# Antibody Fv variants against the UPF0235 protein FIV46_04885

The Fv covered a patch of the alphaproteobacterial UPF0235 protein FIV46_04885 where a helix ends in a glycine-isoleucine-proline loop, which leads into a short helix near a strand. All structures and binding outcomes here came from computational prediction, and none was measured in an assay.

Target sequence: MTVLIRKTKSSVLLPVRLTPNASKNELGDVERDAAGQQVLKARVTVVPEKGKANKALVKLLSKELGIPASQISVASGATNRNKQIEISGDPDDLFTQITDWMKGRST

Starting Fv: VH: QVQLVQSGAEVKKPGASVKVSCKASGYTFTSYFLNWVRQAPGQGLEWMGEIINAVGKTYYDEKFQGRVTMTRDTSISTAYMELSRLRSDDTAVYYCARVGGNYFENFKYWGQGTTVTVSS VL: DIQMTQSPSFLSASVGDRVTITCRASQSIINFLAWYQQKPEKAPKRLIYKASTLSSGVPSRFSGSGSGTEFTLTISSLQPEDFATYYCQQYYKKPPTFGQGTKLEIK

Numbering is sequential along each chain, and binder residues are labelled heavy or light. At the start, light F32 and Y91 lay against the target's G66–P68 loop, light Y92 paired its backbone with target A69 and S70, and heavy F104 and F33 rested on target Q71 and S88, respectively. Each mutant was compared with its parent, the best design up to that point.

## 1. Heavy Y103N/light K93E

With heavy Y103N/light K93E in place, predicted binding was far stronger than for the parent. Heavy Y103 had only grazed target Q71, whereas the asparagine hydrogen-bonded to it through its own backbone. Light E93 stayed peripheral, brushing target K55 as well as A69 and S70, and light K94 lost its packing on target S70. The smaller heavy-chain residue may have let CDR-H3 settle closer, though the mutations were not tested separately. Both were carried forward.

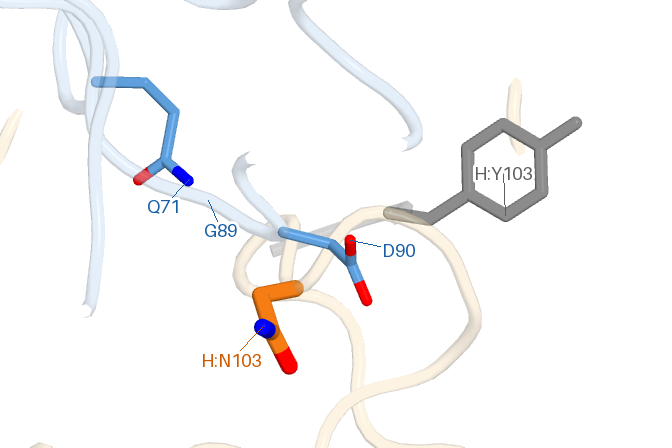
Heavy Y103N near target Q71, G89 and D90 (blue), with the old binder laid onto the new pose, the old side chain gray and the new one orange. The close-ups each come from a single predicted structure, whose polar contacts are dashed; the description keeps to bonds found in a majority of the models.

## 2. Light Y92L/K94S

The binder with light Y92L/K94S was a far weaker predicted hit than the parent. Light Y92 had rested on target A69 alongside its backbone hydrogen bonds, while light K94 only skimmed target S70 and Q71. The mutant could not be placed reliably, so the loss of the ring was only a possible cause. The parent was kept.

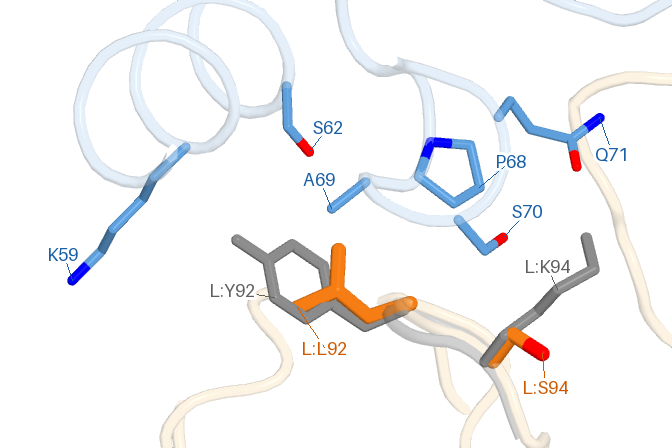
Light Y92L/K94S laid onto the parent's pose, near target A69, S70 and Q71.

## 3. Light F32Y/Y92A

The light F32Y/Y92A mutant was predicted to bind far less strongly and was dropped. In the parent, light F32 covered target G66, I67 and P68, and light Y92 covered target A69. No dependable pose emerged. Adding a hydroxyl to one ring and removing the other may have disturbed this continuous stretch of packing.

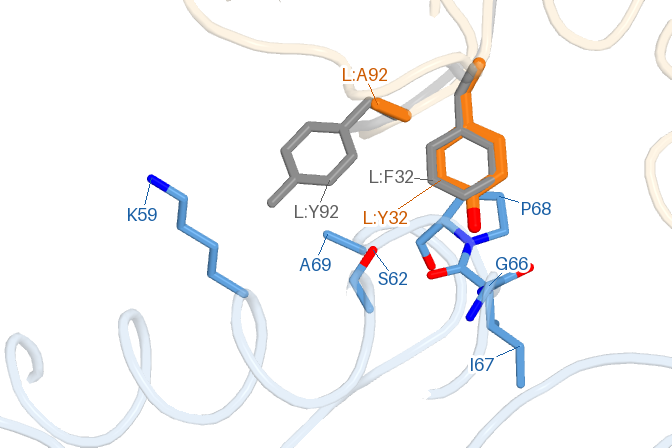
Light F32Y/Y92A laid onto the parent's pose, near target G66, I67, P68 and A69.

## 4. Heavy F33M/F104W

Heavy F33M/F104W underperformed the parent in the predictions. Heavy F33 had leaned on target G89, but methionine merely brushed target Q71. Heavy W104 kept the phenylalanine's contacts with target I67, P68 and Q71 and also reached G66. Either the wider ring brought no benefit or the lost packing at heavy 33 outweighed it. Neither mutation was kept.

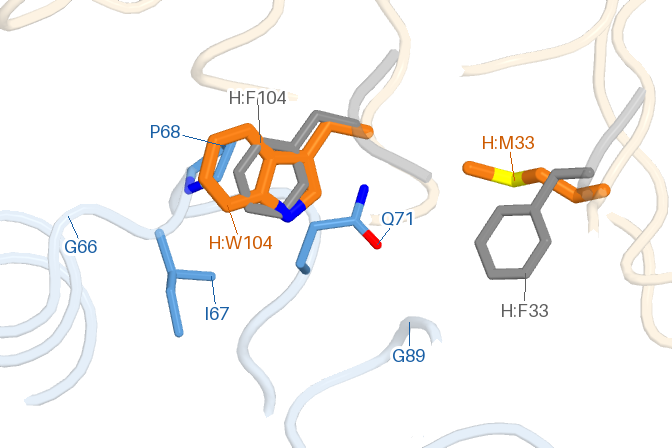
Heavy F33M/F104W beside target G66, I67, P68, Q71 and G89.

## 5. Heavy F104Y/light F32V

With heavy F104Y/light F32V, modelled binding was far weaker, and the parent stayed. The two phenylalanines had converged on target I67 and P68. The mutant's placement was uncertain, but a more polar ring and a much shorter side chain plausibly covered this nonpolar spot less well.

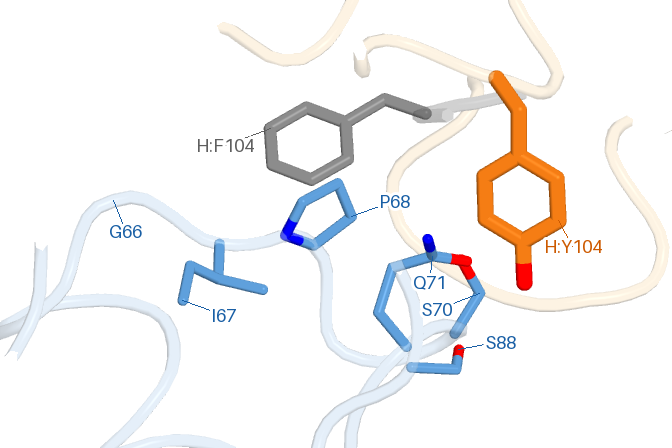
Heavy F104Y laid onto the parent's pose, near target I67, P68 and Q71.

## 6. Heavy N102Q/light Y92H

The binder with heavy N102Q/light Y92H was a much weaker computed hit and was set aside. Heavy N102 had made only glancing contact with target Q71 and D93, whereas light Y92 was closely engaged with target A69 and S70. That made the smaller, more polar histidine the likelier cause, although there was no trustworthy pose to check.

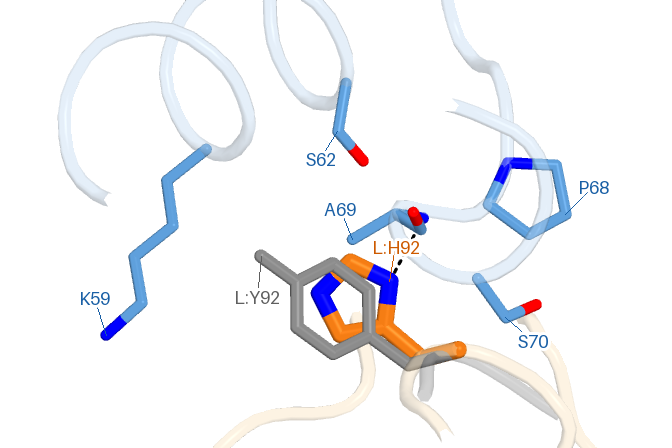
Light Y92H beside target P68, A69 and S70.

## 7. Heavy I52S/V55Y

The heavy I52S/V55Y mutant was expected to bind far less strongly. In the parent's CDR-H2, heavy I52 grazed target S10 and heavy V55 sat against target K9. The mutant had no reliable placement. Compact aliphatic side chains may fit this target loop better than a polar serine and a bulky tyrosine. The parent was retained.

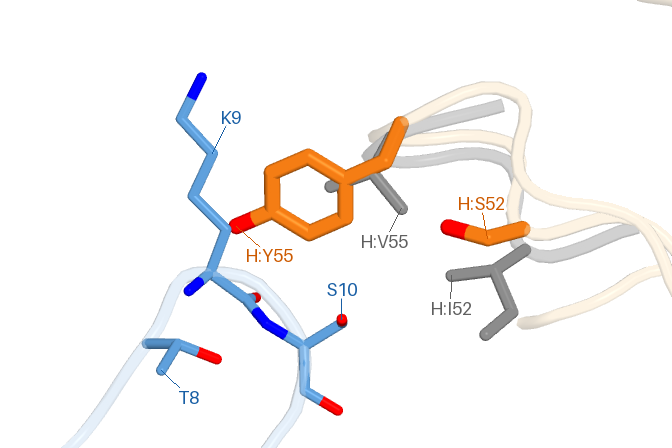
Heavy I52S/V55Y laid onto the parent's pose, near target T8, K9 and S10.

## 8. Heavy N103I/F104A

Heavy N103I/F104A fell below the parent in predicted binding and was discarded. Heavy I103 preserved the backbone hydrogen bond to target Q71, which therefore did not require asparagine. Heavy A104 scarcely reached target P68 and Q71 and lost I67, so the missing ring was the more probable cause.

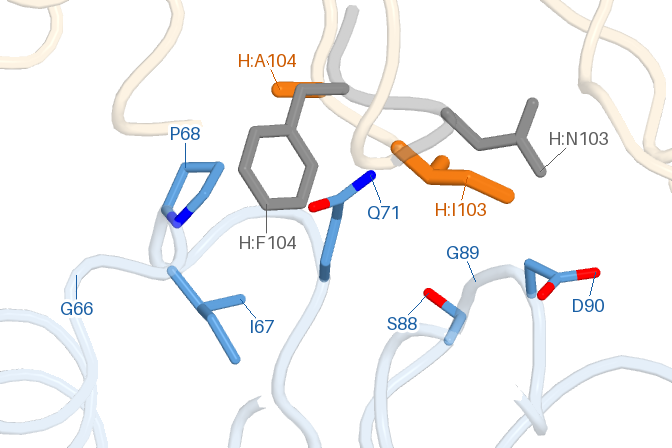
Heavy N103I/F104A beside target I67, P68, Q71 and G89.

## 9. Heavy F33Y/light I30L

With heavy F33Y/light I30L in place, predicted binding was about the same as for the parent. Heavy Y33 traded packing on target G89 for a hydrogen bond to that residue's backbone. Light L30 kept contact with target K63 and extended to S62. Both conservative mutations appeared tolerated, but the parent was not replaced.

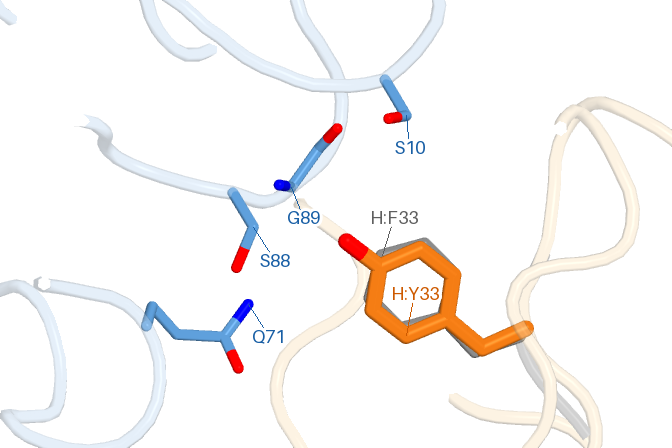
Heavy F33Y beside target S10, Q71, S88 and G89.

## 10. Heavy N53P/E105P

The binder with heavy N53P/E105P was a stronger predicted hit than the parent. Heavy 53 had no consistent target contact before or after, and heavy P105 gave up the glutamate's hydrogen bond to target S70, only skimming S70 and Q71. The gains lay elsewhere: heavy F33 met target S10, heavy F104 reached target L94, and heavy N102 paired its backbone with that of target D90. Proline restricts the backbone, so one or both loops may have been held in a more suitable shape. This mutant became the parent.

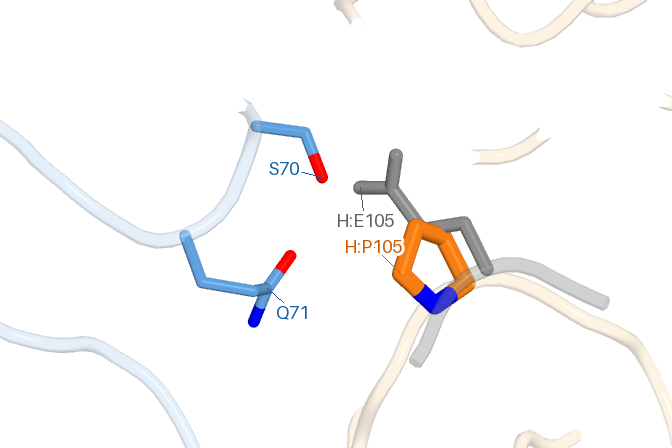
Heavy E105P beside target S70 and Q71.

## 11. Light Y91T/K94S

The light Y91T/K94S mutant was predicted to bind much less strongly and was dropped. Light Y91 had lain against target P68 with its backbone bonded to target S70, while light K94 made only marginal contact. No pose could be trusted. Threonine probably could not replace a ring against proline, but light K94S, shared with mutant 2, could also have contributed.

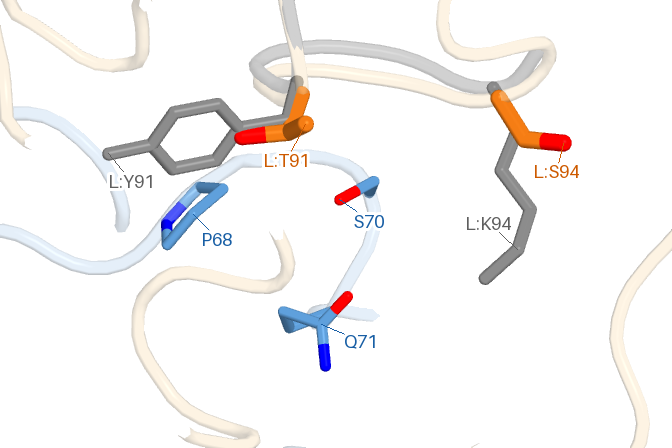
Light Y91T/K94S laid onto the parent's pose, near target P68, S70 and Q71.

## 12. Light Y91F/P96L

Light Y91F/P96L outperformed the parent in the predictions. Light F91 kept the packing on target P68 and the backbone bond to target S70, so neither needed the hydroxyl. Light L96 just reached target S70, where proline had made no lasting contact.

The heavy-chain contacts also shifted. Heavy K57 gained a salt bridge with target E86, and heavy N102 exchanged its backbone bond to target D90 for one to Q71 while settling against G89. Heavy N103 lost its packing on target G89, as did heavy F104 on target I67. The benefit may thus have come from a reseating of the Fv. Both mutations were carried forward.

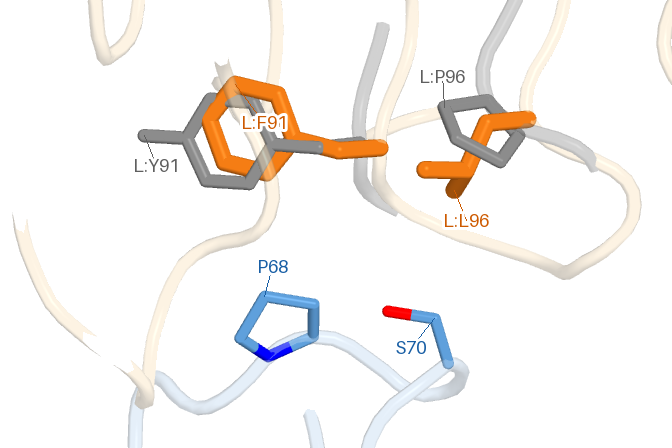
Light Y91F/P96L beside target P68 and S70.

## 13. Light Y92N/L96V

With light Y92N/L96V, computed binding was weaker than for the parent. Light N92 maintained the backbone pairing with target A69 and S70 but no longer packed against A69, and light V96 lost the leucine's faint contact with target S70. Backbone pairing apparently worked better with side-chain packing around it. The parent stayed.

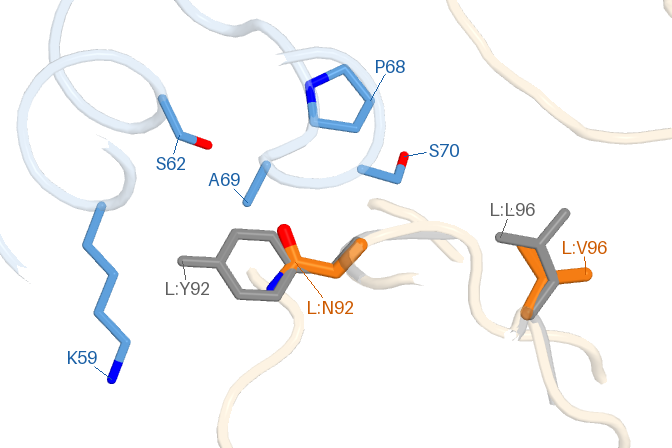
Light Y92N/L96V beside target P68, A69 and S70.

## 14. Heavy N103Y/light F32Y

The binder with heavy N103Y/light F32Y was a far weaker predicted hit. In this parent, heavy N103 hydrogen-bonded to the backbone of target D90 and rested on L94; tyrosine instead lay on target G89 and D90. Light Y32 bonded to the backbone of target G66 and kept P68, but stopped packing on G66 and I67. The new contacts seemed a poor exchange for the old, and neither mutation was kept.

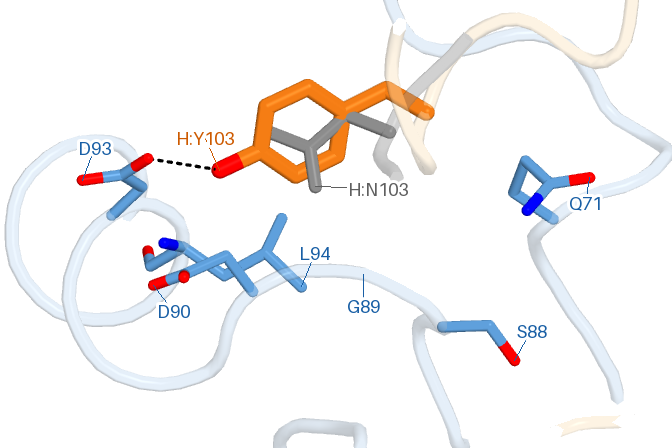
Heavy N103Y beside target G89, D90 and L94.

## 15. Heavy N102P/N103Q

The heavy N102P/N103Q mutant was expected to bind far less strongly and was set aside. Heavy P102 lost the backbone bond to target Q71 and the packing on G89. Heavy Q103 took up similar contacts and lay against target D90, but without the asparagine's D90 hydrogen bond or L94 packing. Proline's constrained backbone or glutamine's extra length may have displaced the loop.

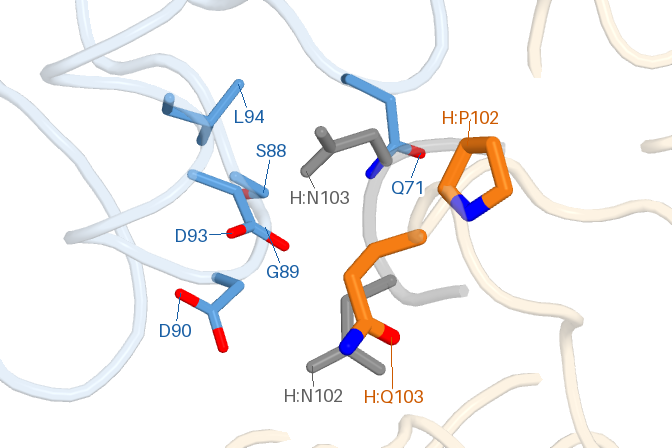
Heavy N102P/N103Q beside target Q71, G89, D90 and L94.

## 16. Heavy V55D/light K94Y

Heavy V55D/light K94Y fell far short of the parent in predicted binding. Heavy D55 replaced the valine's packing on target K9 with a hydrogen bond to S10, and light Y94 lay on target S70 as lysine had. These contacts did not explain so large a drop, though desolvating the aspartate or losing the positive charge might have mattered. The parent was retained.

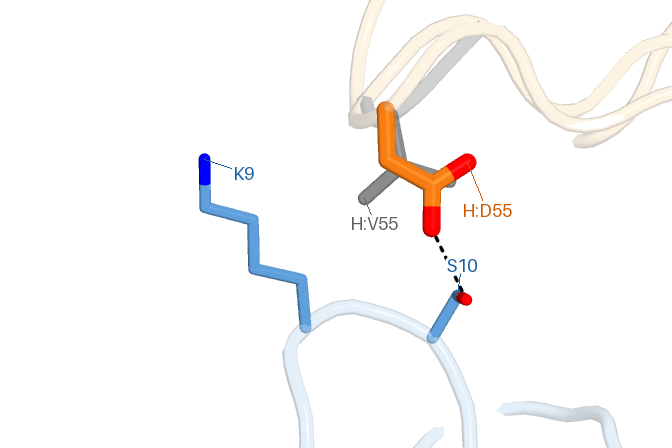
Heavy V55D beside target K9 and S10.

## 17. Heavy N103I/light Y92F

With heavy N103I/light Y92F in place, modelled binding was far weaker than for the parent. Heavy I103 packed against target I67 and L94 but lost the hydrogen bond to D90, and heavy F33 came away from target S10. Light F92 preserved the tyrosine's contacts and added target K59. This pointed to the missing asparagine amide, without excluding a role for the tyrosine hydroxyl. The mutant was dropped.

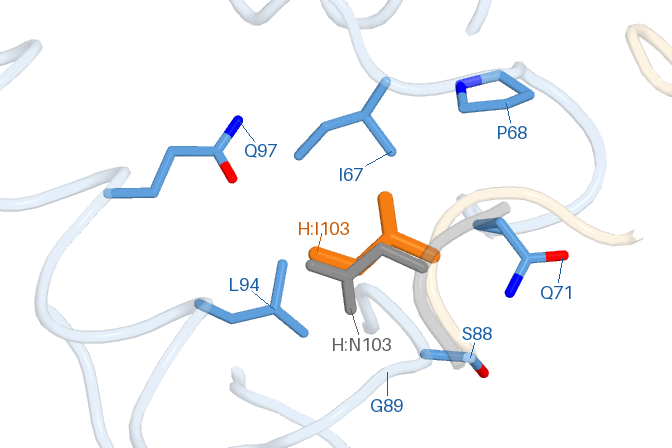
Heavy N103I beside target I67, G89 and L94.

## The best design

Mutant 12 was the best overall and was predicted to bind far more strongly than the starting Fv. It carried heavy N53P/Y103N/E105P and light Y91F/K93E/P96L.

Final Fv: VH: QVQLVQSGAEVKKPGASVKVSCKASGYTFTSYFLNWVRQAPGQGLEWMGEIIPAVGKTYYDEKFQGRVTMTRDTSISTAYMELSRLRSDDTAVYYCARVGGNNFPNFKYWGQGTTVTVSS VL: DIQMTQSPSFLSASVGDRVTITCRASQSIINFLAWYQQKPEKAPKRLIYKASTLSSGVPSRFSGSGSGTEFTLTISSLQPEDFATYYCQQFYEKPLTFGQGTKLEIK

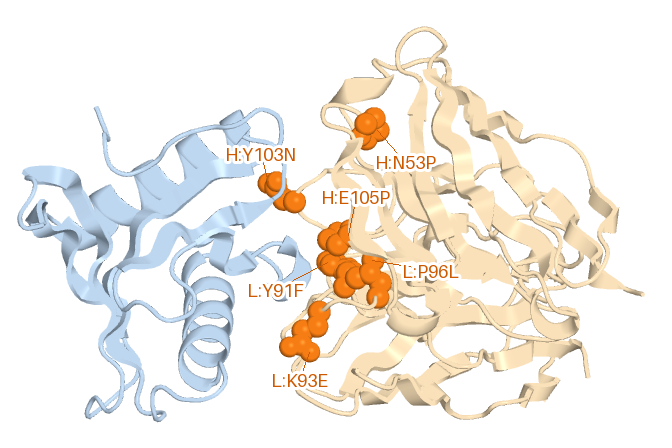
The whole final complex, with the target pale blue, the binder pale orange and the side chains that differ from the start as orange spheres.

## What this target wants from a binder

Because mutations always came in pairs, preferences at single positions remained inferences. The predictions favored aromatic cover over target G66–A69: phenylalanine at light 32 and heavy 104, phenylalanine or tyrosine at light 91, and tyrosine at light 92. Beside these rings, the CDR-L3 backbone hydrogen-bonded to target A69 and S70.

In CDR-H3 they favored asparagines at heavy 102 and 103, the first bonding through its backbone to target Q71 and the second reaching the backbone of target D90. Prolines were favored together at heavy 53 and 105, possibly for loop shape. At the rim, the best design placed an aromatic heavy F33 on target S10 and G89, aliphatic heavy I52 and V55 on target S10 and K9, heavy K57 opposite target E86, and light K94 on target S70.

The predictions went against mutants that shrank the central rings, added a hydroxyl at light 32 or heavy 104, enlarged heavy N103, put proline at heavy 102, or replaced heavy V55, light Y92 or light K94. An added hydrogen bond or a wider contact did not by itself signal stronger predicted binding.